Substitutions in a minibinder against osmotin

The target is osmotin, a thaumatin-like protein from Teratosphaeriaceae.

Target sequence: MQFLTLALTASAALMASAVPHQHSHLHKRQSADTFTIDVHNQCNETHTFAIYQITSEFTVNKVSPSATIRPGHSRTIQAPFQETGLRLSMNENQWAAQTLFEFGYSAWSDLTGTAYDLSVMSGSQEGISVEPSNSACPSKICFPDNCSASEGWTNADQVSDGSPADTVCYQGMTDFKVTFCPPQTS

Starting binder: MKYTKEELNQLLIMLIEQMVFVMAPGTKISEIKLKFHKKIIKHLIENIEADEELKEEMKELLEGVNINTPSEEIKETFVELIAEIIKQIKKM

A model of the two together, with the target as the first chain:
Amino acid sequence: MQFLTLALTASAALMASAVPHQHSHLHKRQSADTFTIDVHNQCNETHTFAIYQITSEFTVNKVSPSATIRPGHSRTIQAPFQETGLRLSMNENQWAAQTLFEFGYSAWSDLTGTAYDLSVMSGSQEGISVEPSNSACPSKICFPDNCSASEGWTNADQVSDGSPADTVCYQGMTDFKVTFCPPQTS
Amino acid sequence: MKYTKEELNQLLIMLIEQMVFVMAPGTKISEIKLKFHKKIIKHLIENIEADEELKEEMKELLEGVNINTPSEEIKETFVELIAEIIKQIKKM
Repeated sequence: MQFLTLALTASAALMASAVPHQHSHLHKRQSADTFTIDVHNQCNETHTFAIYQITSEFTVNKVSPSATIRPGHSRTIQAPFQETGLRLSMNENQWAAQTLFEFGYSAWSDLTGTAYDLSVMSGSQEGISVEPSNSACPSKICFPDNCSASEGWTNADQVSDGSPADTVCYQGMTDFKVTFCPPQTS
Repeated sequence: MKYTKEELNQLLIMLIEQMVFVMAPGTKISEIKLKFHKKIIKHLIENIEADEELKEEMKELLEGVNINTPSEEIKETFVELIAEIIKQIKKM
């Protein structure tokens, strides 16, 4: 009686615990094959956003559906996990000046994480901010006219200072909220 | 066939944007990422306007980097190569 009851109860509880346990741990982004990017357009114009991959031949591949977002609105874009990095941008012509969020999966040894940075280096006028969903990963904000070296790429010479704008956050995968043209206080 | 200075600056920007997977502290590069970055850096070396001796020296330094190279040595080598590329582009 005791063994049969314990075996059935334990098996059912473990199966139920596995499902509710996964839900109770979902405060960190689920391990699907994608990043979820919540894109906010606070610029004065409607923009079309997408995720792009730069190849080793400097060609540009669009790797997400496009999202057309009106001023003051937001939409979610799914981005794939890839060995190489990805960029979120407002312009299909990747040779054009634009503000960028660059991100991707990073893993080595027994560490897994998310690599990311902001860039205004190509000469765009739009500011940008990023807030990872995992609060242990640092947020960043960068305006073309007010951007510390740890917050964003403003010029190529930062590579010689240890690339201070780059972050790898070894807290597993994280999703992102990215705002183009965020409010600039003061 | 030759890039303008402005086009080389854009390729440099694309390289730097991809380097977050190499340059960030504590990273260890995978073989796929290493081959990807070496290919991009080699492309820039081949297309900058610089003495052929300098280009050959840079390519030899790049080719000496492999998956068995300590990660910090890979990063230092890439920083040195990128800094030289920046210098040569500025001279155009």

All structures and outcomes here are computed predictions, and none has been measured in an experiment.

Problem: What does K33→H/K39→G, in the binder's second helix, do to the starting design?

Solution: Computed binding stays about level, so the starting design remains the incumbent, the best so far. Where K33 rests against target E83, H33 hydrogen-bonds to its backbone. Glycine gives up K39's salt bridge to target E57, and binder S30 loses its hydrogen bond to E83, so gains and losses may cancel.

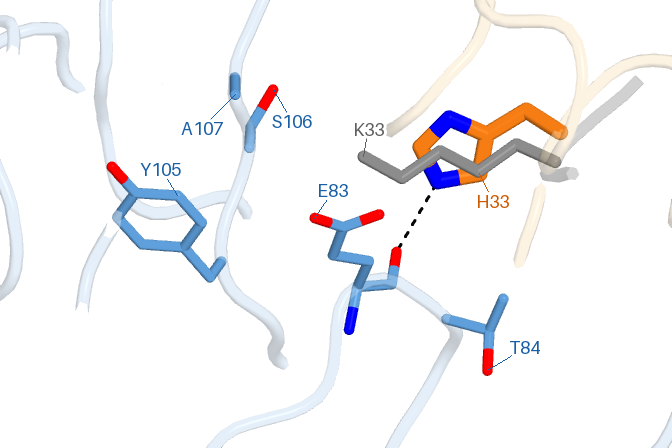
K33→H near target E83 and T84, with the old side chain gray, the new one orange and target residues blue. In every panel, a dashed line is a polar contact in that particular model; only those that persist from model to model count as bonds in the text.

Problem: How does Q10→E/V20→F, in the first helix, fare?

Solution: It is predicted to weaken binding. Position 10 touches target W95 either way. At position 20, phenylalanine keeps target A115 and D166 but trades Y116 for F103, while binder I16 loses target M121. The ring may be too bulky for valine's place, though its effect is not isolated.

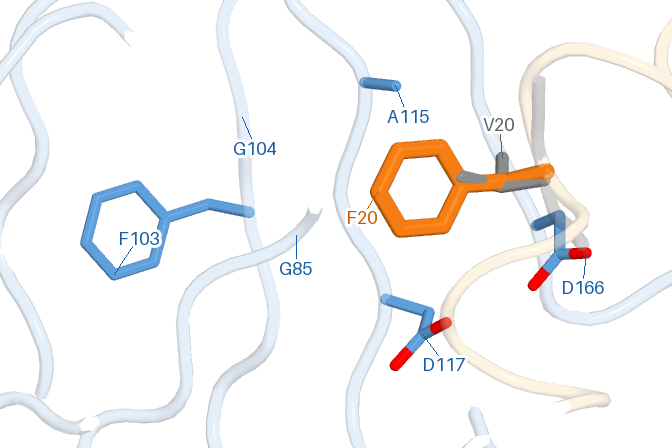
V20→F among target F103, A115 and D166, with the old binder laid onto the new pose.

Problem: What happens with V20→Y/F21→P, near the end of that helix?

Solution: Computed binding goes down. Binder F21 lies against target T84, F103, G104 and A115, whereas proline only grazes S106. Tyrosine leaves valine's site for target V168, the binder shifts, and its E17 loses a salt bridge to target R87. Proline removes a broad nonpolar surface and may also distort the helix.

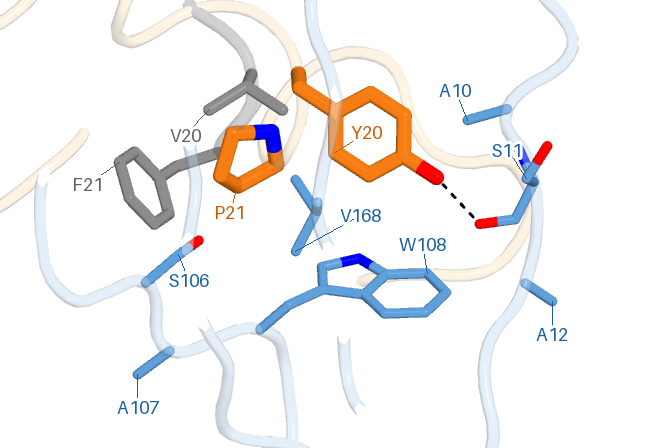
V20→Y/F21→P near target S106, W108 and V168, with the old binder laid onto the new pose.

Problem: How does Q10→L/M23→E/F36→S, spanning the first two helices, compare with the incumbent?

Solution: This mutant is predicted to weaken binding. Binder F36 covers target T55, S56 and T84, but the small serine hardly reaches S56. Glutamate loses M23's faint contact with target S163 and D166, L10 stays on target W95, and the pose moves. Loss of the ring is a plausible cause.

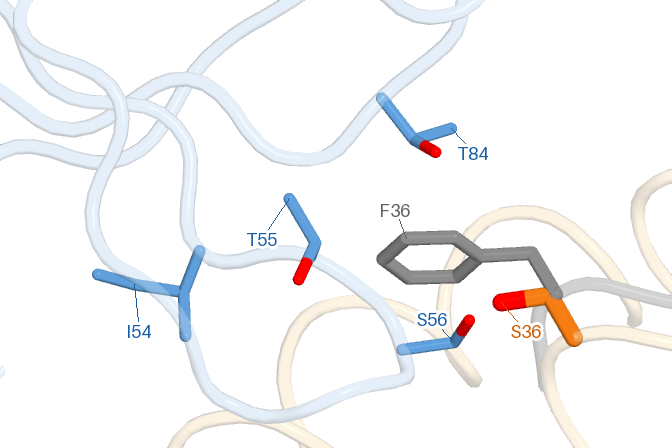
F36→S beside target T55, S56 and T84.

Problem: What follows from L15→F/E17→Q/Q18→M in the first helix?

Solution: Modelled binding drops. Neutral Q17 still touches target E102 but cannot keep the salt bridge to R87. Methionine meets target T84 but lacks the amide with which Q18 hydrogen-bonds to the backbone of G85. F15 finds no steady partner, and the binder shifts. The lost polar pairings may account for the drop.

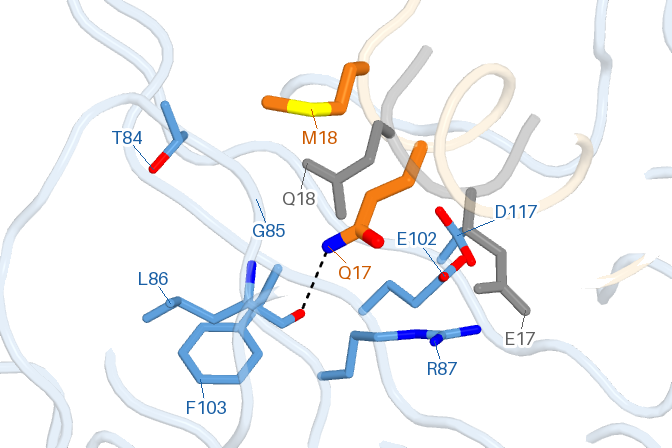
E17→Q/Q18→M with target T84, G85, R87 and E102.

Problem: What is the effect of I13→F/K28→I/K39→Y, in the first two helices and the loop between them?

Solution: Computed binding goes down. F13 adds target A156 to its neighbours M121 and S122, and I28 adds target L111 to W108. Y39 lies against target S56 and E57 without lysine's salt bridge. That bridge also vanishes in the K39→G mutant at no net cost, so the contacts do not readily explain this result.

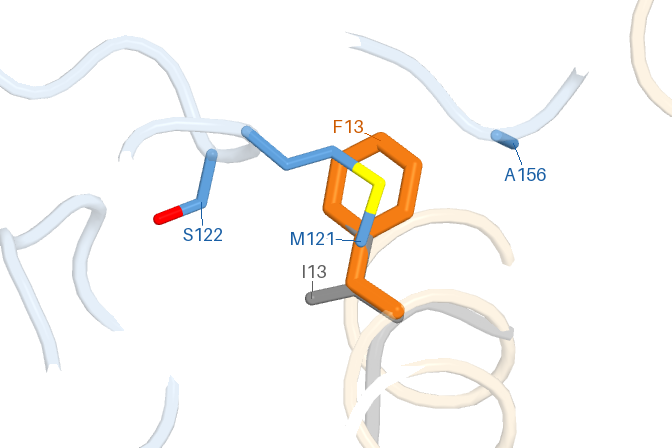
I13→F beside target M121, S122 and A156.

Problem: What about A24→L/F36→T/H43→L, in the loop and second helix?

Solution: Weaker binding is predicted. Position 24 still touches target V168, but T36 keeps only target S56, and L43 loses histidine's contact with target F58. The pose shifts. Again a smaller residue at 36 accompanies a decline, suggesting that the ring helps seat the second helix.

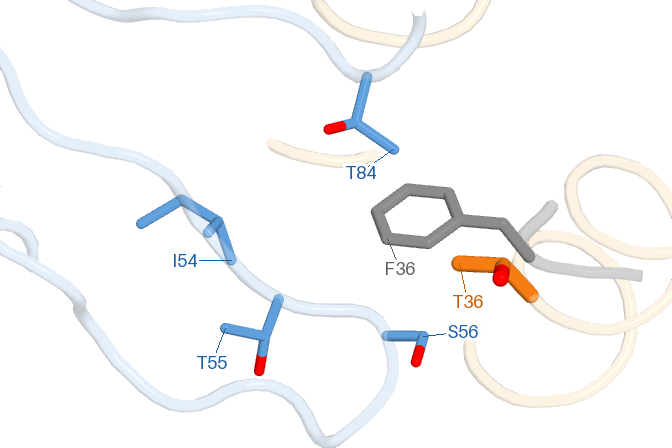
F36→T beside target T55, S56 and T84.

Problem: How does the design respond to M14→V/I16→W, midway along the first helix?

Solution: Computed binding falls sharply. Binder M14 reaches target F58, Q94 and W95, whereas the shorter valine meets only I54. Tryptophan keeps I16's target partners W153 and A156 but swaps M121 for V159, and the binder moves. Lost reach at 14, excess bulk at 16 or both could be responsible.

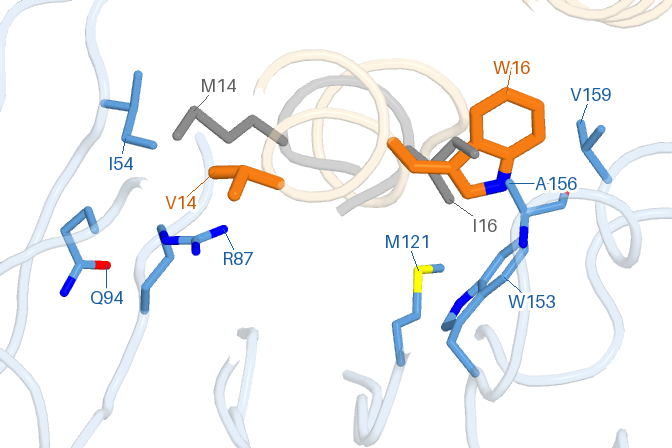
M14→V/I16→W among target I54, Q94, M121, W153, A156 and V159.

Problem: What does S30→T/K33→Q do where the loop enters the second helix?

Solution: Computed binding goes up, and this mutant becomes the incumbent. Q33 hydrogen-bonds to the backbone of target E83, a residue lysine only leans against. T30 gives up serine's bond to E83 and brushes target A107. Elsewhere, binder M23 settles on target S163, while binder Q18 loses its bond to target G85. Glutamine's bond may help, but H33 makes a similar one without a net gain, so the explanation is incomplete.

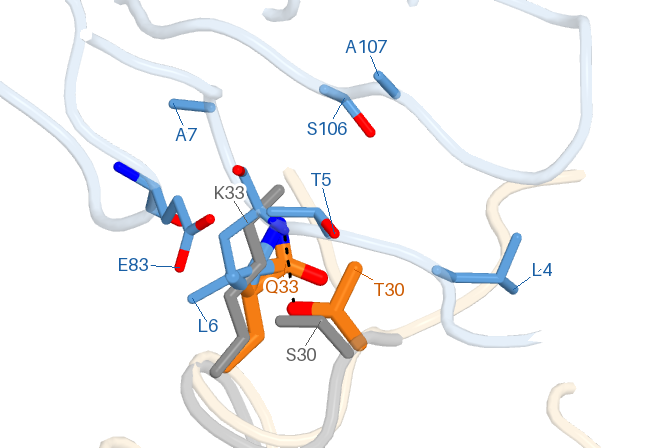
S30→T/K33→Q near target E83, S106 and A107.

Problem: With T30 and Q33 carried forward, how does E7→P/I13→A in the first helix fare?

Solution: The pair is predicted to weaken binding. Alanine keeps target M121 but falls short of S122, and proline loses E7's slight contact with target W95. Reduced nonpolar coverage, or proline's strain on a helix, may outweigh the contacts gained elsewhere.

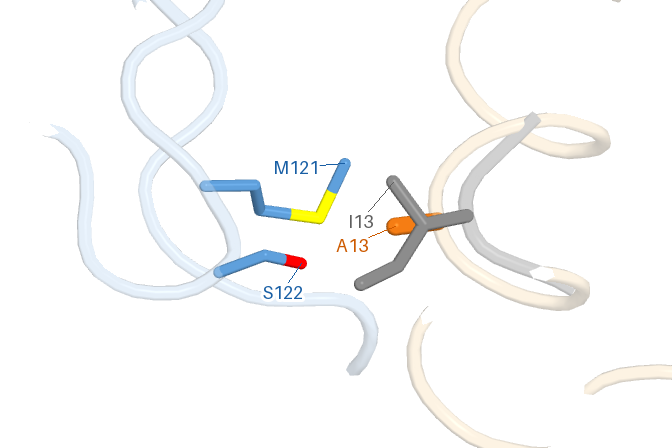
I13→A beside target M121 and S122.

Problem: What comes of Q10→I/A24→I/I40→Q, in the first helix, loop and second helix respectively?

Solution: Computed binding rises greatly, making this the new incumbent. Q40 keeps isoleucine's contacts with target S56 and F58 and adds a hydrogen bond to the backbone of T55. I10 stays on target W95 and I24 on target D166, T167 and V168, perhaps burying more nonpolar surface. Binder Q18 regains its bond to target G85, while binder M14 and L15 gain target I54 and F58 respectively. No substitution can be credited alone.

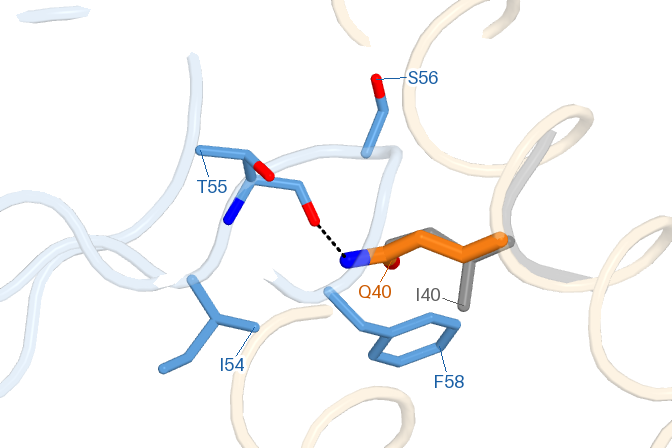
I40→Q with target T55, S56 and F58.

Problem: On this new background, what does F21→L/L44→K do, in the first and second helices?

Solution: It is predicted to weaken binding severely. In the incumbent, F21 spreads across target T84, G85, G104, Y105, S106 and A115, and L44 touches target F58. The mutant cannot be placed reliably, so its contacts are unknown. Losing the ring or putting a charge beside F58 could each be costly.

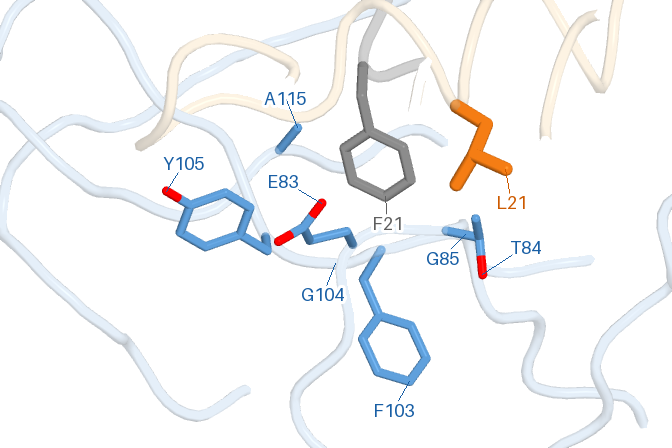
F21→L near target T84, G104 and A115, with the mutant laid onto the earlier design's pose.

Problem: And I16→M/F21→K, both in the first helix?

Solution: Computed binding goes down steeply. Lysine retains only target G104 and A115 from the ring's site, where its charge is probably hard to bury. Methionine leaves target M121, W153 and A156 for V159, and binder M14 loses target W95. Either substitution may contribute.

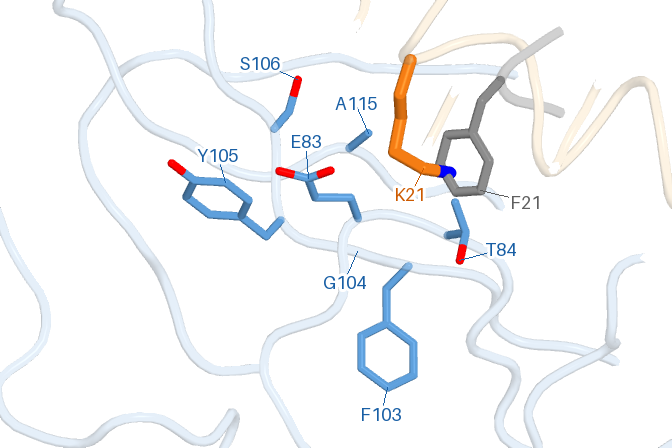
F21→K among target T84, G104, Y105 and A115.

Problem: What is the result of E7→Q/I32→V, early in the first and second helices?

Solution: Predicted binding is essentially unchanged, and the incumbent stays. Q7 sits more firmly against target W95 than glutamate does, and valine touches target E83 just as isoleucine does. These conservative substitutions appear to be tolerated together.

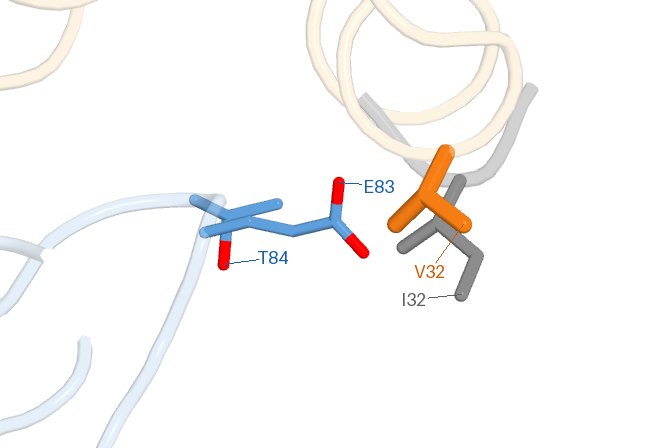
I32→V beside target E83 and T84.

Problem: How does I16→M/F36→Y, in the same two helices, turn out?

Solution: Much weaker binding is predicted. Tyrosine keeps phenylalanine's contacts and adds hydrogen bonds to the backbone of target I54 and T55. Methionine trades target M121 for V159, and binder F21 loses target Y105. Every mutant that replaces I16 loses that residue's M121 contact and fares far worse, which casts suspicion on position 16, though it is never changed alone.

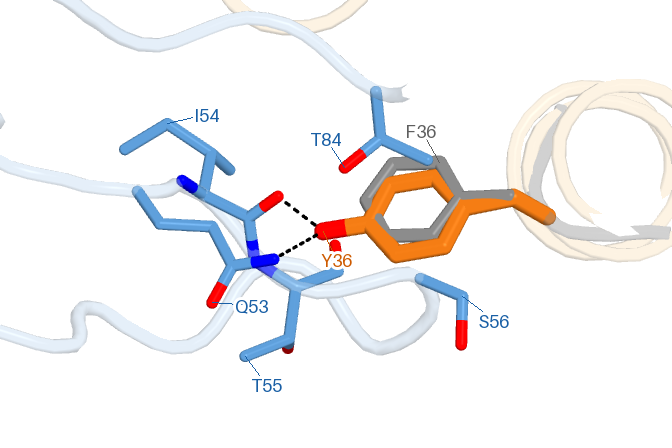
F36→Y with target I54, T55, S56 and T84.

The best design overall carries Q10→I/A24→I/S30→T/K33→Q/I40→Q. Its interface is confidently modelled, and its computed binding is far above that of the start.

Final binder: MKYTKEELNILLIMLIEQMVFVMIPGTKITEIQLKFHKKQIKHLIENIEADEELKEEMKELLEGVNINTPSEEIKETFVELIAEIIKQIKKM

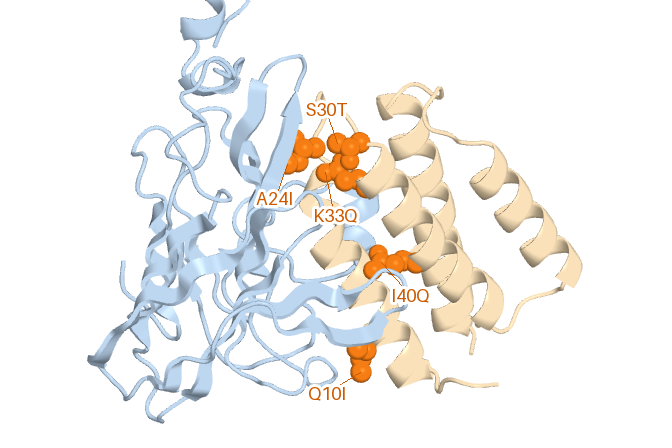
The final complex, with the target pale blue, the binder pale orange and side chains that differ from the start as orange spheres.

The predictions favor a largely nonpolar face on the binder's first helix: I10, L11 and the long M14 around target W95 and F58, I13 on target M121 and S122, and branched I16 among target M121, W153 and A156. Compact V20 and aromatic F21 lie beside target A115, and I24 in the loop extends this face to target V168. Among these, E17 pairs with target R87 and Q18 bonds to the target backbone.

On the second helix, the predictions favor F36 over target T55, S56 and T84, flanked by glutamines at 33 and 40 that bond to the backbone of target E83 and T55. Since the substitutions come in groups, lessons about single positions are inferences. They argue against replacing I16 or F21, shrinking positions 13, 14 or 36, putting a ring at 20, removing the polar pairings at 17 and 18, or placing proline in the first helix.